# Replacing residues in a minibinder against a CarD-like protein

The target was a bacterial CarD-like/TRCF RNAP-interacting domain-containing protein.

Target sequence: MFKVGDKVIHNSYGLCEIATIENQDTYYGKQNCYIIYMQKTKIMIPVVHAEMLRYPIKKEEVVKVLEVLGKTDGLSDEIPCKERIKVFTEKLVSNDILKIAEVLRNLTGLDTVDKLKGPEKNLFERINKILSDEISFVQNISKQEAQRLIHTCLKKIRESAKCHKK

Starting binder sequence: QKLFIFTLNKKDGLPVEIIETEDPEDIEILLKLREILEKKKGGISDEEYDKEMDKLIEEAKELEDLLAILKSVQFSPEDYEYEVQLQ

Predicted starting complex, target first:
Amino acid sequence: MFKVGDKVIHNSYGLCEIATIENQDTYYGKQNCYIIYMQKTKIMIPVVHAEMLRYPIKKEEVVKVLEVLGKTDGLSDEIPCKERIKVFTEKLVSNDILKIAEVLRNLTGLDTVDKLKGPEKNLFERINKILSDEISFVQNISKQEAQRLIHTCLKKIRESAKCHKK
Amino acid sequence: QKLFIFTLNKKDGLPVEIIETEDPEDIEILLKLREILEKKKGGISDEEYDKEMDKLIEEAKELEDLLAILKSVQFSPEDYEYEVQLQ
Repeated sequence: MFKVGDKVIHNSYGLCEIATIENQDTYYGKQNCYIIYMQKTKIMIPVVHAEMLRYPIKKEEVVKVLEVLGKTDGLSDEIPCKERIKVFTEKLVSNDILKIAEVLRNLTGLDTVDKLKGPEKNLFERINKILSDEISFVQNISKQEAQRLIHTCLKKIRESAKCHKK
Repeated sequence: QKLFIFTLNKKDGLPVEIIETEDPEDIEILLKLREILEKKKGGISDEEYDKEMDKLIEEAKELEDLLAILKSVQFSPEDYEYEVQLQ
């Protein structure tokens, strides 16, 4: 279980901090909750349903993430968007950063050939944020440097996607 | 309006995330989200739903805290039930 002060990755919001753990009198009754503050909002997550949270990876594991981003395996653009979204969502909620990196690689390939649809574009931005936040935190580098590193690793899938279109 | 509580529930009947805000701009966006979710339950097409969500997300692009919530709900609207409380 997470502790007060822990840095965690939320599968939707990215890097967060557990501000406190409190028994809260919520609209649905009293619940023991992790409390996360995000700018102007208070997010309460019942401890018993905290599957959307994970610890950040260790610094030495970042290289595995970058290796996954650098592969050329892509998702067929012939698969309907709804089927792609289901696959991508399953990988995102798995809390496995290597699967999340695969999703970003696949979405980058689709973006390169202008095949992203609206929901996929939003997912693309969300996963970029999650990975950028996590790598920035773990490597102690700026978010801009983390974004540049991710962009560089994705060069091969962009090149592969352009060749496949031929 | 002083306090807005937007509760996102999974189908098991327990809250997954409870969102509290007193910011009028946040509240306006969350009320629009509720309207879109009601239309989705009422049977609007997936294309129409996505267009309305895209508009709301664009309107909320400066609200970093809500933007992540909106994008999460857009992908899995049927997995959520919601309850809204205003004071």

All structures and binding outcomes here were predicted by computation, and none was measured.

## Step 1: I18V and E20H

With I18V and E20H, the binder was predicted to bind less readily. Ile18 and Glu20, on its second strand, had formed backbone hydrogen bonds with the target's Met44 and Lys42, respectively, and both had rested against Met44. The variant could not be placed reliably, and neither replacement could be blamed alone. The starting design remained the baseline.

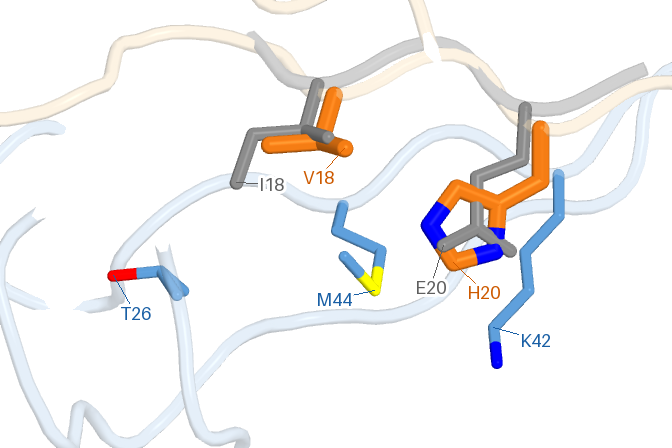
I18V and E20H near target Thr26, Lys42 and Met44, with old side chains gray, new ones orange and target residues blue. Only one of the repeated predictions is pictured each time, with dashes for its possible hydrogen bonds; the discussion ignores those that don't recur across predictions.

## Step 2: E20L and D54K

Predicted engagement of the target waned sharply with E20L and D54K. Binder Glu20 became hydrophobic, while Asp54, which had grazed target Gly118 and Asn122 from the second helix, reversed its charge. No trustworthy complex emerged to show which mattered.

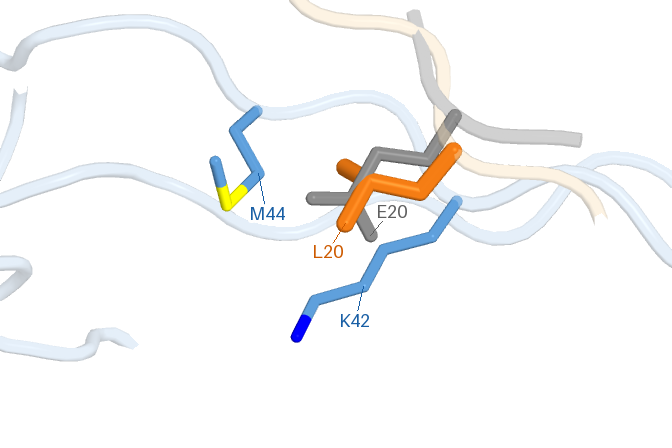
E20L beside target Lys42 and Met44.

## Step 3: E20K

For E20K alone, modelled binding deteriorated, again without a dependable placement. Histidine, leucine and lysine can all make backbone hydrogen bonds, so the glutamate side chain probably contributed something of its own, perhaps a negative charge near target Lys42.

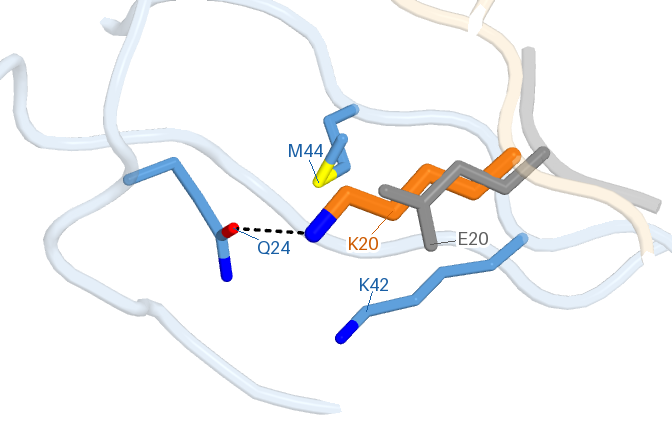
E20K beside target Gln24, Lys42 and Met44.

## Step 4: N9F

In the model, N9F left the binder no better or worse at binding. Asn9, on its first strand, had both touched and hydrogen-bonded to target Tyr28. Phenylalanine kept only the packing, suggesting that the bond was dispensable or offset by new contacts elsewhere. The baseline stood.

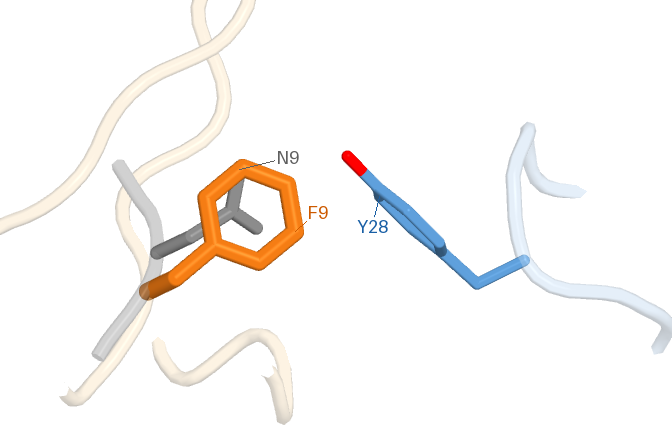
N9F beside target Tyr28.

## Step 5: L14M

Introducing L14M left predicted affinity about the same. This binder loop position traded target His49 for Val48 as the binder shifted. Binder Asp65 gained contact with target Ser12 and Tyr13, but binder Asp23 lost its salt bridge to target Lys40. The exchanges may have cancelled, and the replacement was dropped.

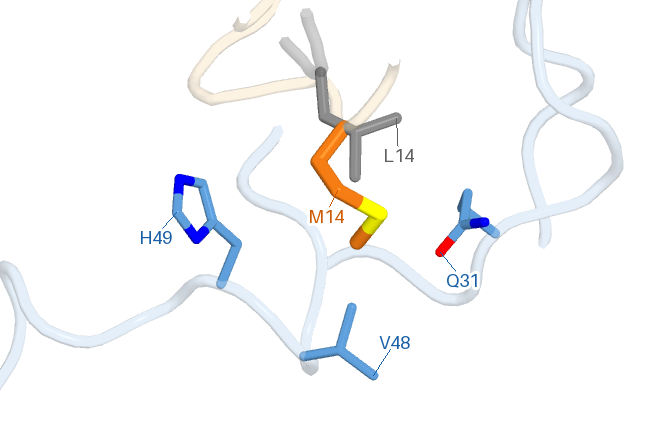
L14M near target Gln31, Val48 and His49.

## Step 6: T21V and F75L

With T21V and F75L, the computed interaction was greatly strengthened, and this became the baseline. On the binder's third helix, Phe75 had lain against target Ile85, Pro119 and Leu123, whereas leucine kept only Ile85. On the second strand, Val21 merely brushed target Thr41, much as threonine had.

The binder also moved, bringing its Phe4 onto target Met44 and its Phe6 and Leu8 onto target Tyr28, while its Glu17 left target Tyr13. The added hydrophobic packing may explain the gain, though this step could not separate the replacements.

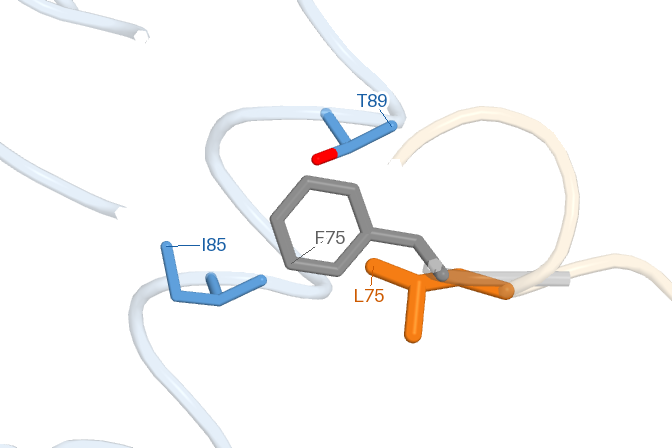
F75L near target Ile85 and Thr89, with the old binder laid onto the new pose.

## Step 7: I18R and S72G

Carrying I18R and S72G, the binder was expected to bind less readily. Arg18 kept the backbone bond to target Met44 but lost isoleucine's contact with target Thr26. Gly72 gave up serine's hydrogen bond to target Arg126 and may have loosened the third helix. The binder's Phe4, Phe6 and Leu8 also lost their new packing.

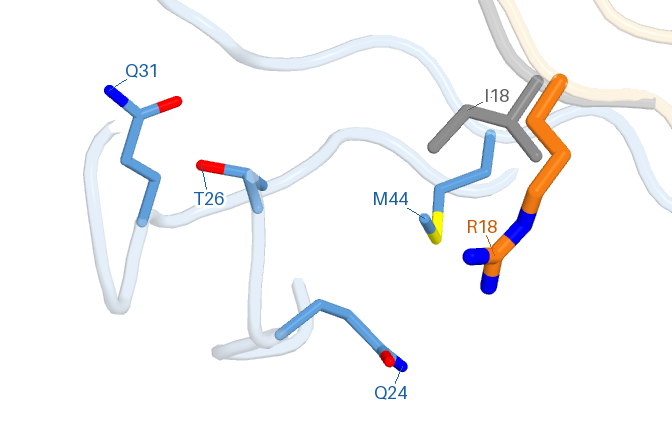
I18R among target Gln24, Thr26, Gln31 and Met44.

## Step 8: E62N

Modelled engagement persisted essentially unchanged with E62N. Glu62, in a binder loop, had formed a salt bridge with target Lys40, which asparagine hardly reached. That bridge seemed expendable, perhaps because other binder acids served the same lysine. The baseline kept Glu62.

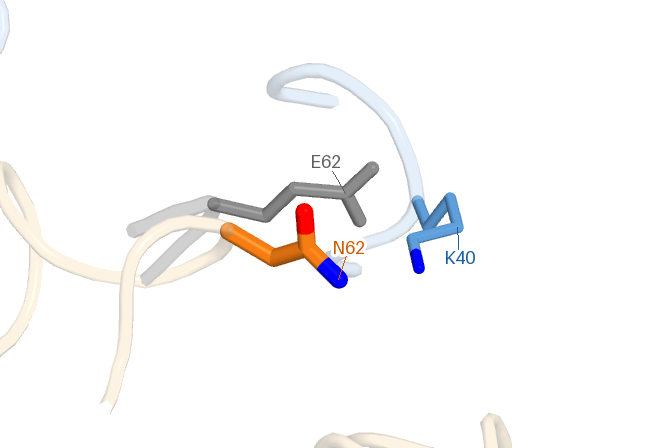
E62N beside target Lys40.

## Step 9: F6P and E17K

For F6P with E17K, predicted binding deteriorated badly. Binder Phe6 had packed against target Tyr27 and Tyr28, and binder Glu17 had hydrogen-bonded to target His10. Proline tends to disrupt strands and lysine reversed a charge, so either could have hurt, but the variant's placement was too uncertain to interpret.

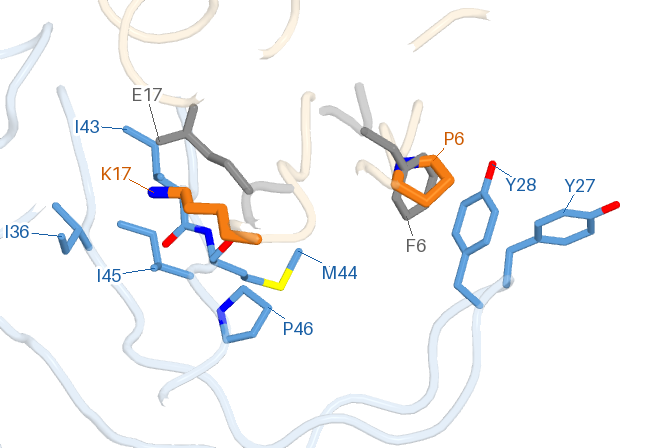
F6P and E17K laid onto the earlier design's pose, near target residues including Tyr27, Tyr28 and Ile43.

## Step 10: E17Q

In the model, E17Q left the binder better at binding, and it joined the baseline. Glutamine preserved the hydrogen bond to target His10 and the contact with Ile43, and also reached Met52. A neutral amide may suit those hydrophobic neighbours better than a charge does. As the binder shifted, its Asp65 gained contacts with target Met38 and Gln39, while its Glu62 lost the salt bridge.

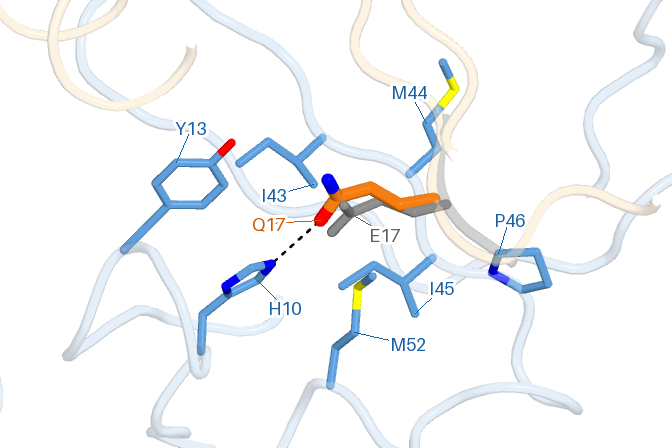
E17Q among target residues including His10, Ile43 and Met52.

## Step 11: D26R and S76T

Introducing D26R and S76T left computed affinity roughly unchanged, and neither was kept. Asp26, on the binder's first helix, had formed a salt bridge with target Lys40. Arginine put a like charge there, but packed against the lysine and hydrogen-bonded to target Gln39, possibly compensating. Binder loop position 76 made no lasting contact in either form.

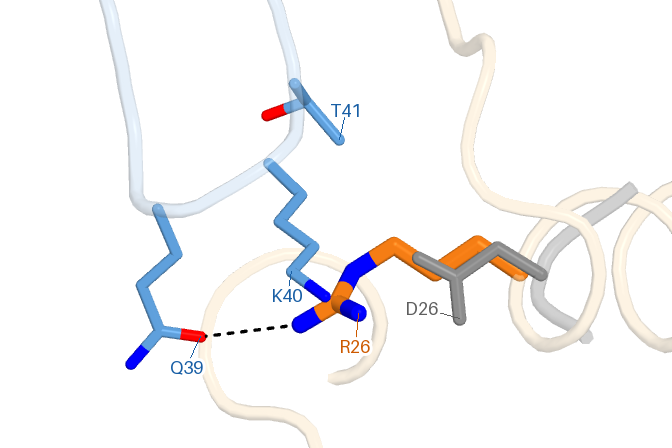
D26R beside target Gln39, Lys40 and Thr41.

## Step 12: E78K and Y80L

With E78K and Y80L, the predicted interaction was preserved. Binder Glu78 had skimmed target Lys86, and binder Tyr80 had leaned on target Met52. Neither new residue held a steady contact, suggesting that both positions were peripheral. The baseline did not change.

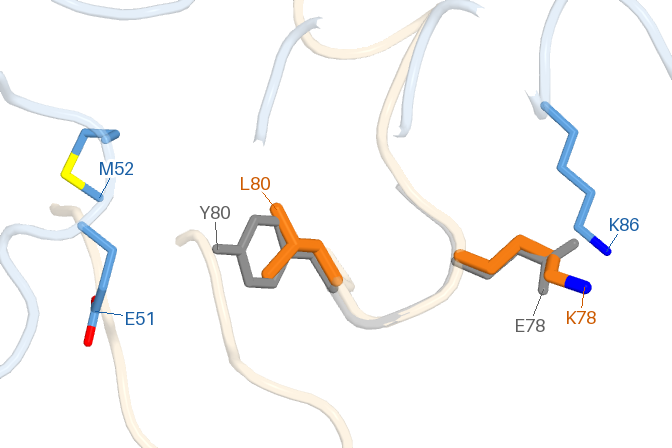
E78K and Y80L near target Glu51, Met52 and Lys86.

## Step 13: I19V and D26R

With I19V and D26R, the binder was predicted to bind as before. Its second-strand Ile19 had made only glancing contacts, whereas valine settled against target Ile43. Arg26 again exchanged the salt bridge for packing and a hydrogen bond. Neither replacement was carried forward.

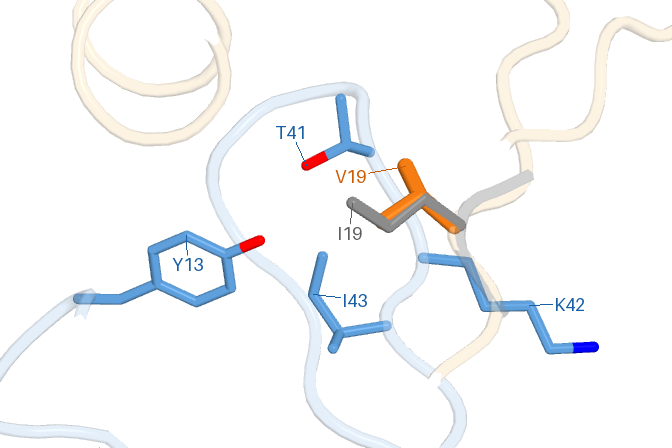
I19V near target Tyr13, Thr41, Lys42 and Ile43.

## Step 14: T7F and D26R

Computed engagement held about steady with T7F and D26R, so the baseline stayed. Thr7, on the binder's first strand, had touched target Met52, while the bulkier phenylalanine only grazed target Tyr13. Arg26 repeated its earlier contacts, further evidence that this binder position tolerated a charge reversal.

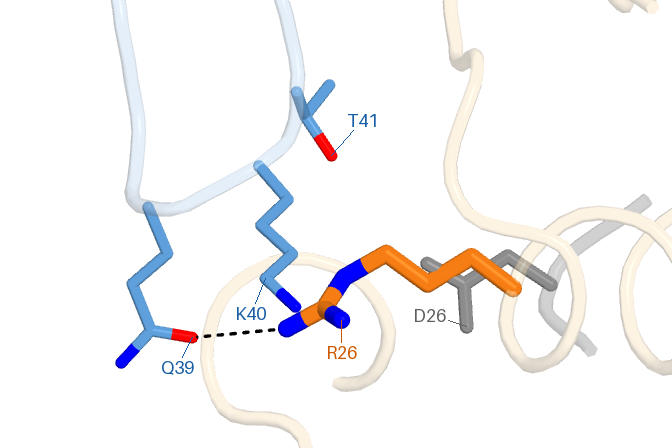
D26R near target Gln39, Lys40 and Thr41.

## Step 15: Q85I

For Q85I, modelled binding deteriorated severely. Gln85, on the binder's third strand, had no stable target contact, and isoleucine gained one with target Tyr27. However, binder Phe4 lost target Met44, and binder Phe6 and Leu8 lost target Tyr28. The new contact apparently came at the expense of more useful packing.

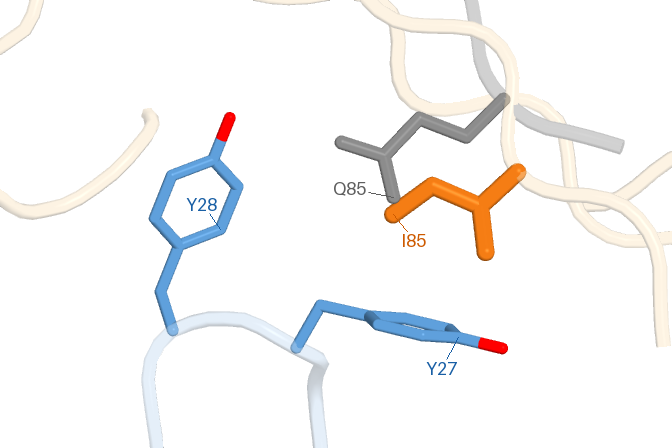
Q85I beside target Tyr27 and Tyr28.

## Step 16: E64Q and Q85A

In the model, E64Q and Q85A left the binder worse at binding. Its third-helix Glu64 had only brushed target Gln39, and neither new residue made a steady contact, so local contacts explained little. The binder shifted, however, and its Asp65 lost target Met38 and a hydrogen bond to the Gln39 backbone, which may have outweighed gains elsewhere.

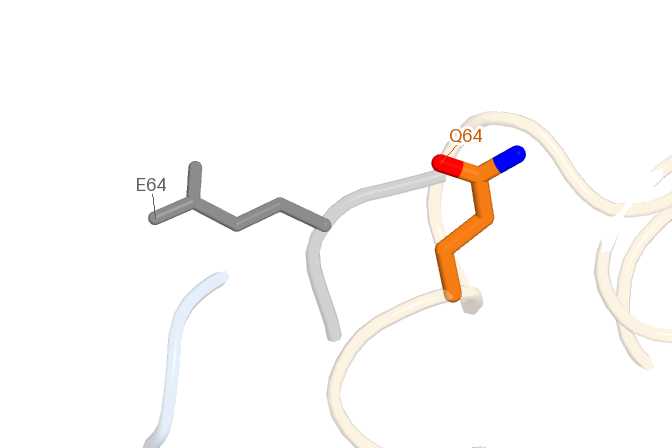
E64Q with the old binder laid onto the new pose and no target residue near enough to draw.

## Step 17: Q17E and L75F

Introducing Q17E and L75F left predicted affinity about the same, and the baseline stood. Binder Glu17 kept target His10 and Ile43 but lost Met52. Binder Phe75 exchanged target Asn122 for Ile85 and made a backbone hydrogen bond to target Arg126.

These reversions left T21V as the only difference from the start, suggesting that it supplied much of the gain in step 6, although its sparse contacts did not explain why. Phe75 may also have offset the loss of Gln17.

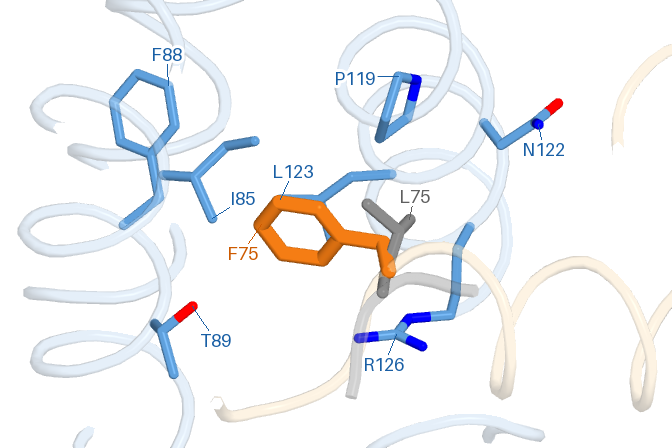
L75F among target residues including Ile85, Pro119, Leu123 and Arg126.

## The resulting design

The best design came from step 10. It carried E17Q, T21V and F75L and was predicted to bind far better than the start.

Final binder sequence: QKLFIFTLNKKDGLPVQIIEVEDPEDIEILLKLREILEKKKGGISDEEYDKEMDKLIEEAKELEDLLAILKSVQLSPEDYEYEVQLQ

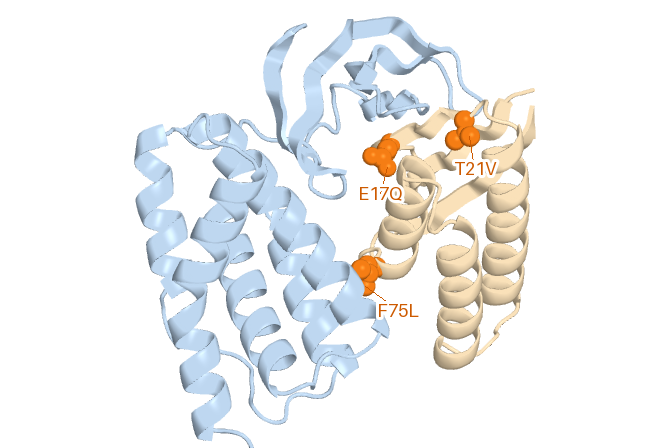
The final complex, with the target pale blue, the binder pale orange and side chains that differ from the start as orange spheres.

## What this target wants from a binder

The predictions favored a binder strand paired with the backbone of target Lys42 and Met44, with glutamine at binder position 17, isoleucine at 18, glutamate at 20 and valine at 21. They also favored hydrophobic binder residues at 4, 6 and 8 covering target Met44 and Tyr28.

On the binder's third helix, Asp65 hydrogen-bonded to the target's Gln39–Thr41 loop, Ala68 and Ile69 covered target Tyr13, and Lys71 paired with target Glu125, though none of these was varied. Either leucine or phenylalanine at binder position 75 appeared to suit the patch around target Pro119 and Leu123.

The predictions disfavored replacing binder Glu20 or Gln85, even though Gln85 made no steady contact. They also disfavored F6P with E17K and I18R with S72G, each tried only as a pair. The salt bridges from binder positions 26 and 62 appeared to matter less than preserving the strand pairing and the packing around target Tyr28.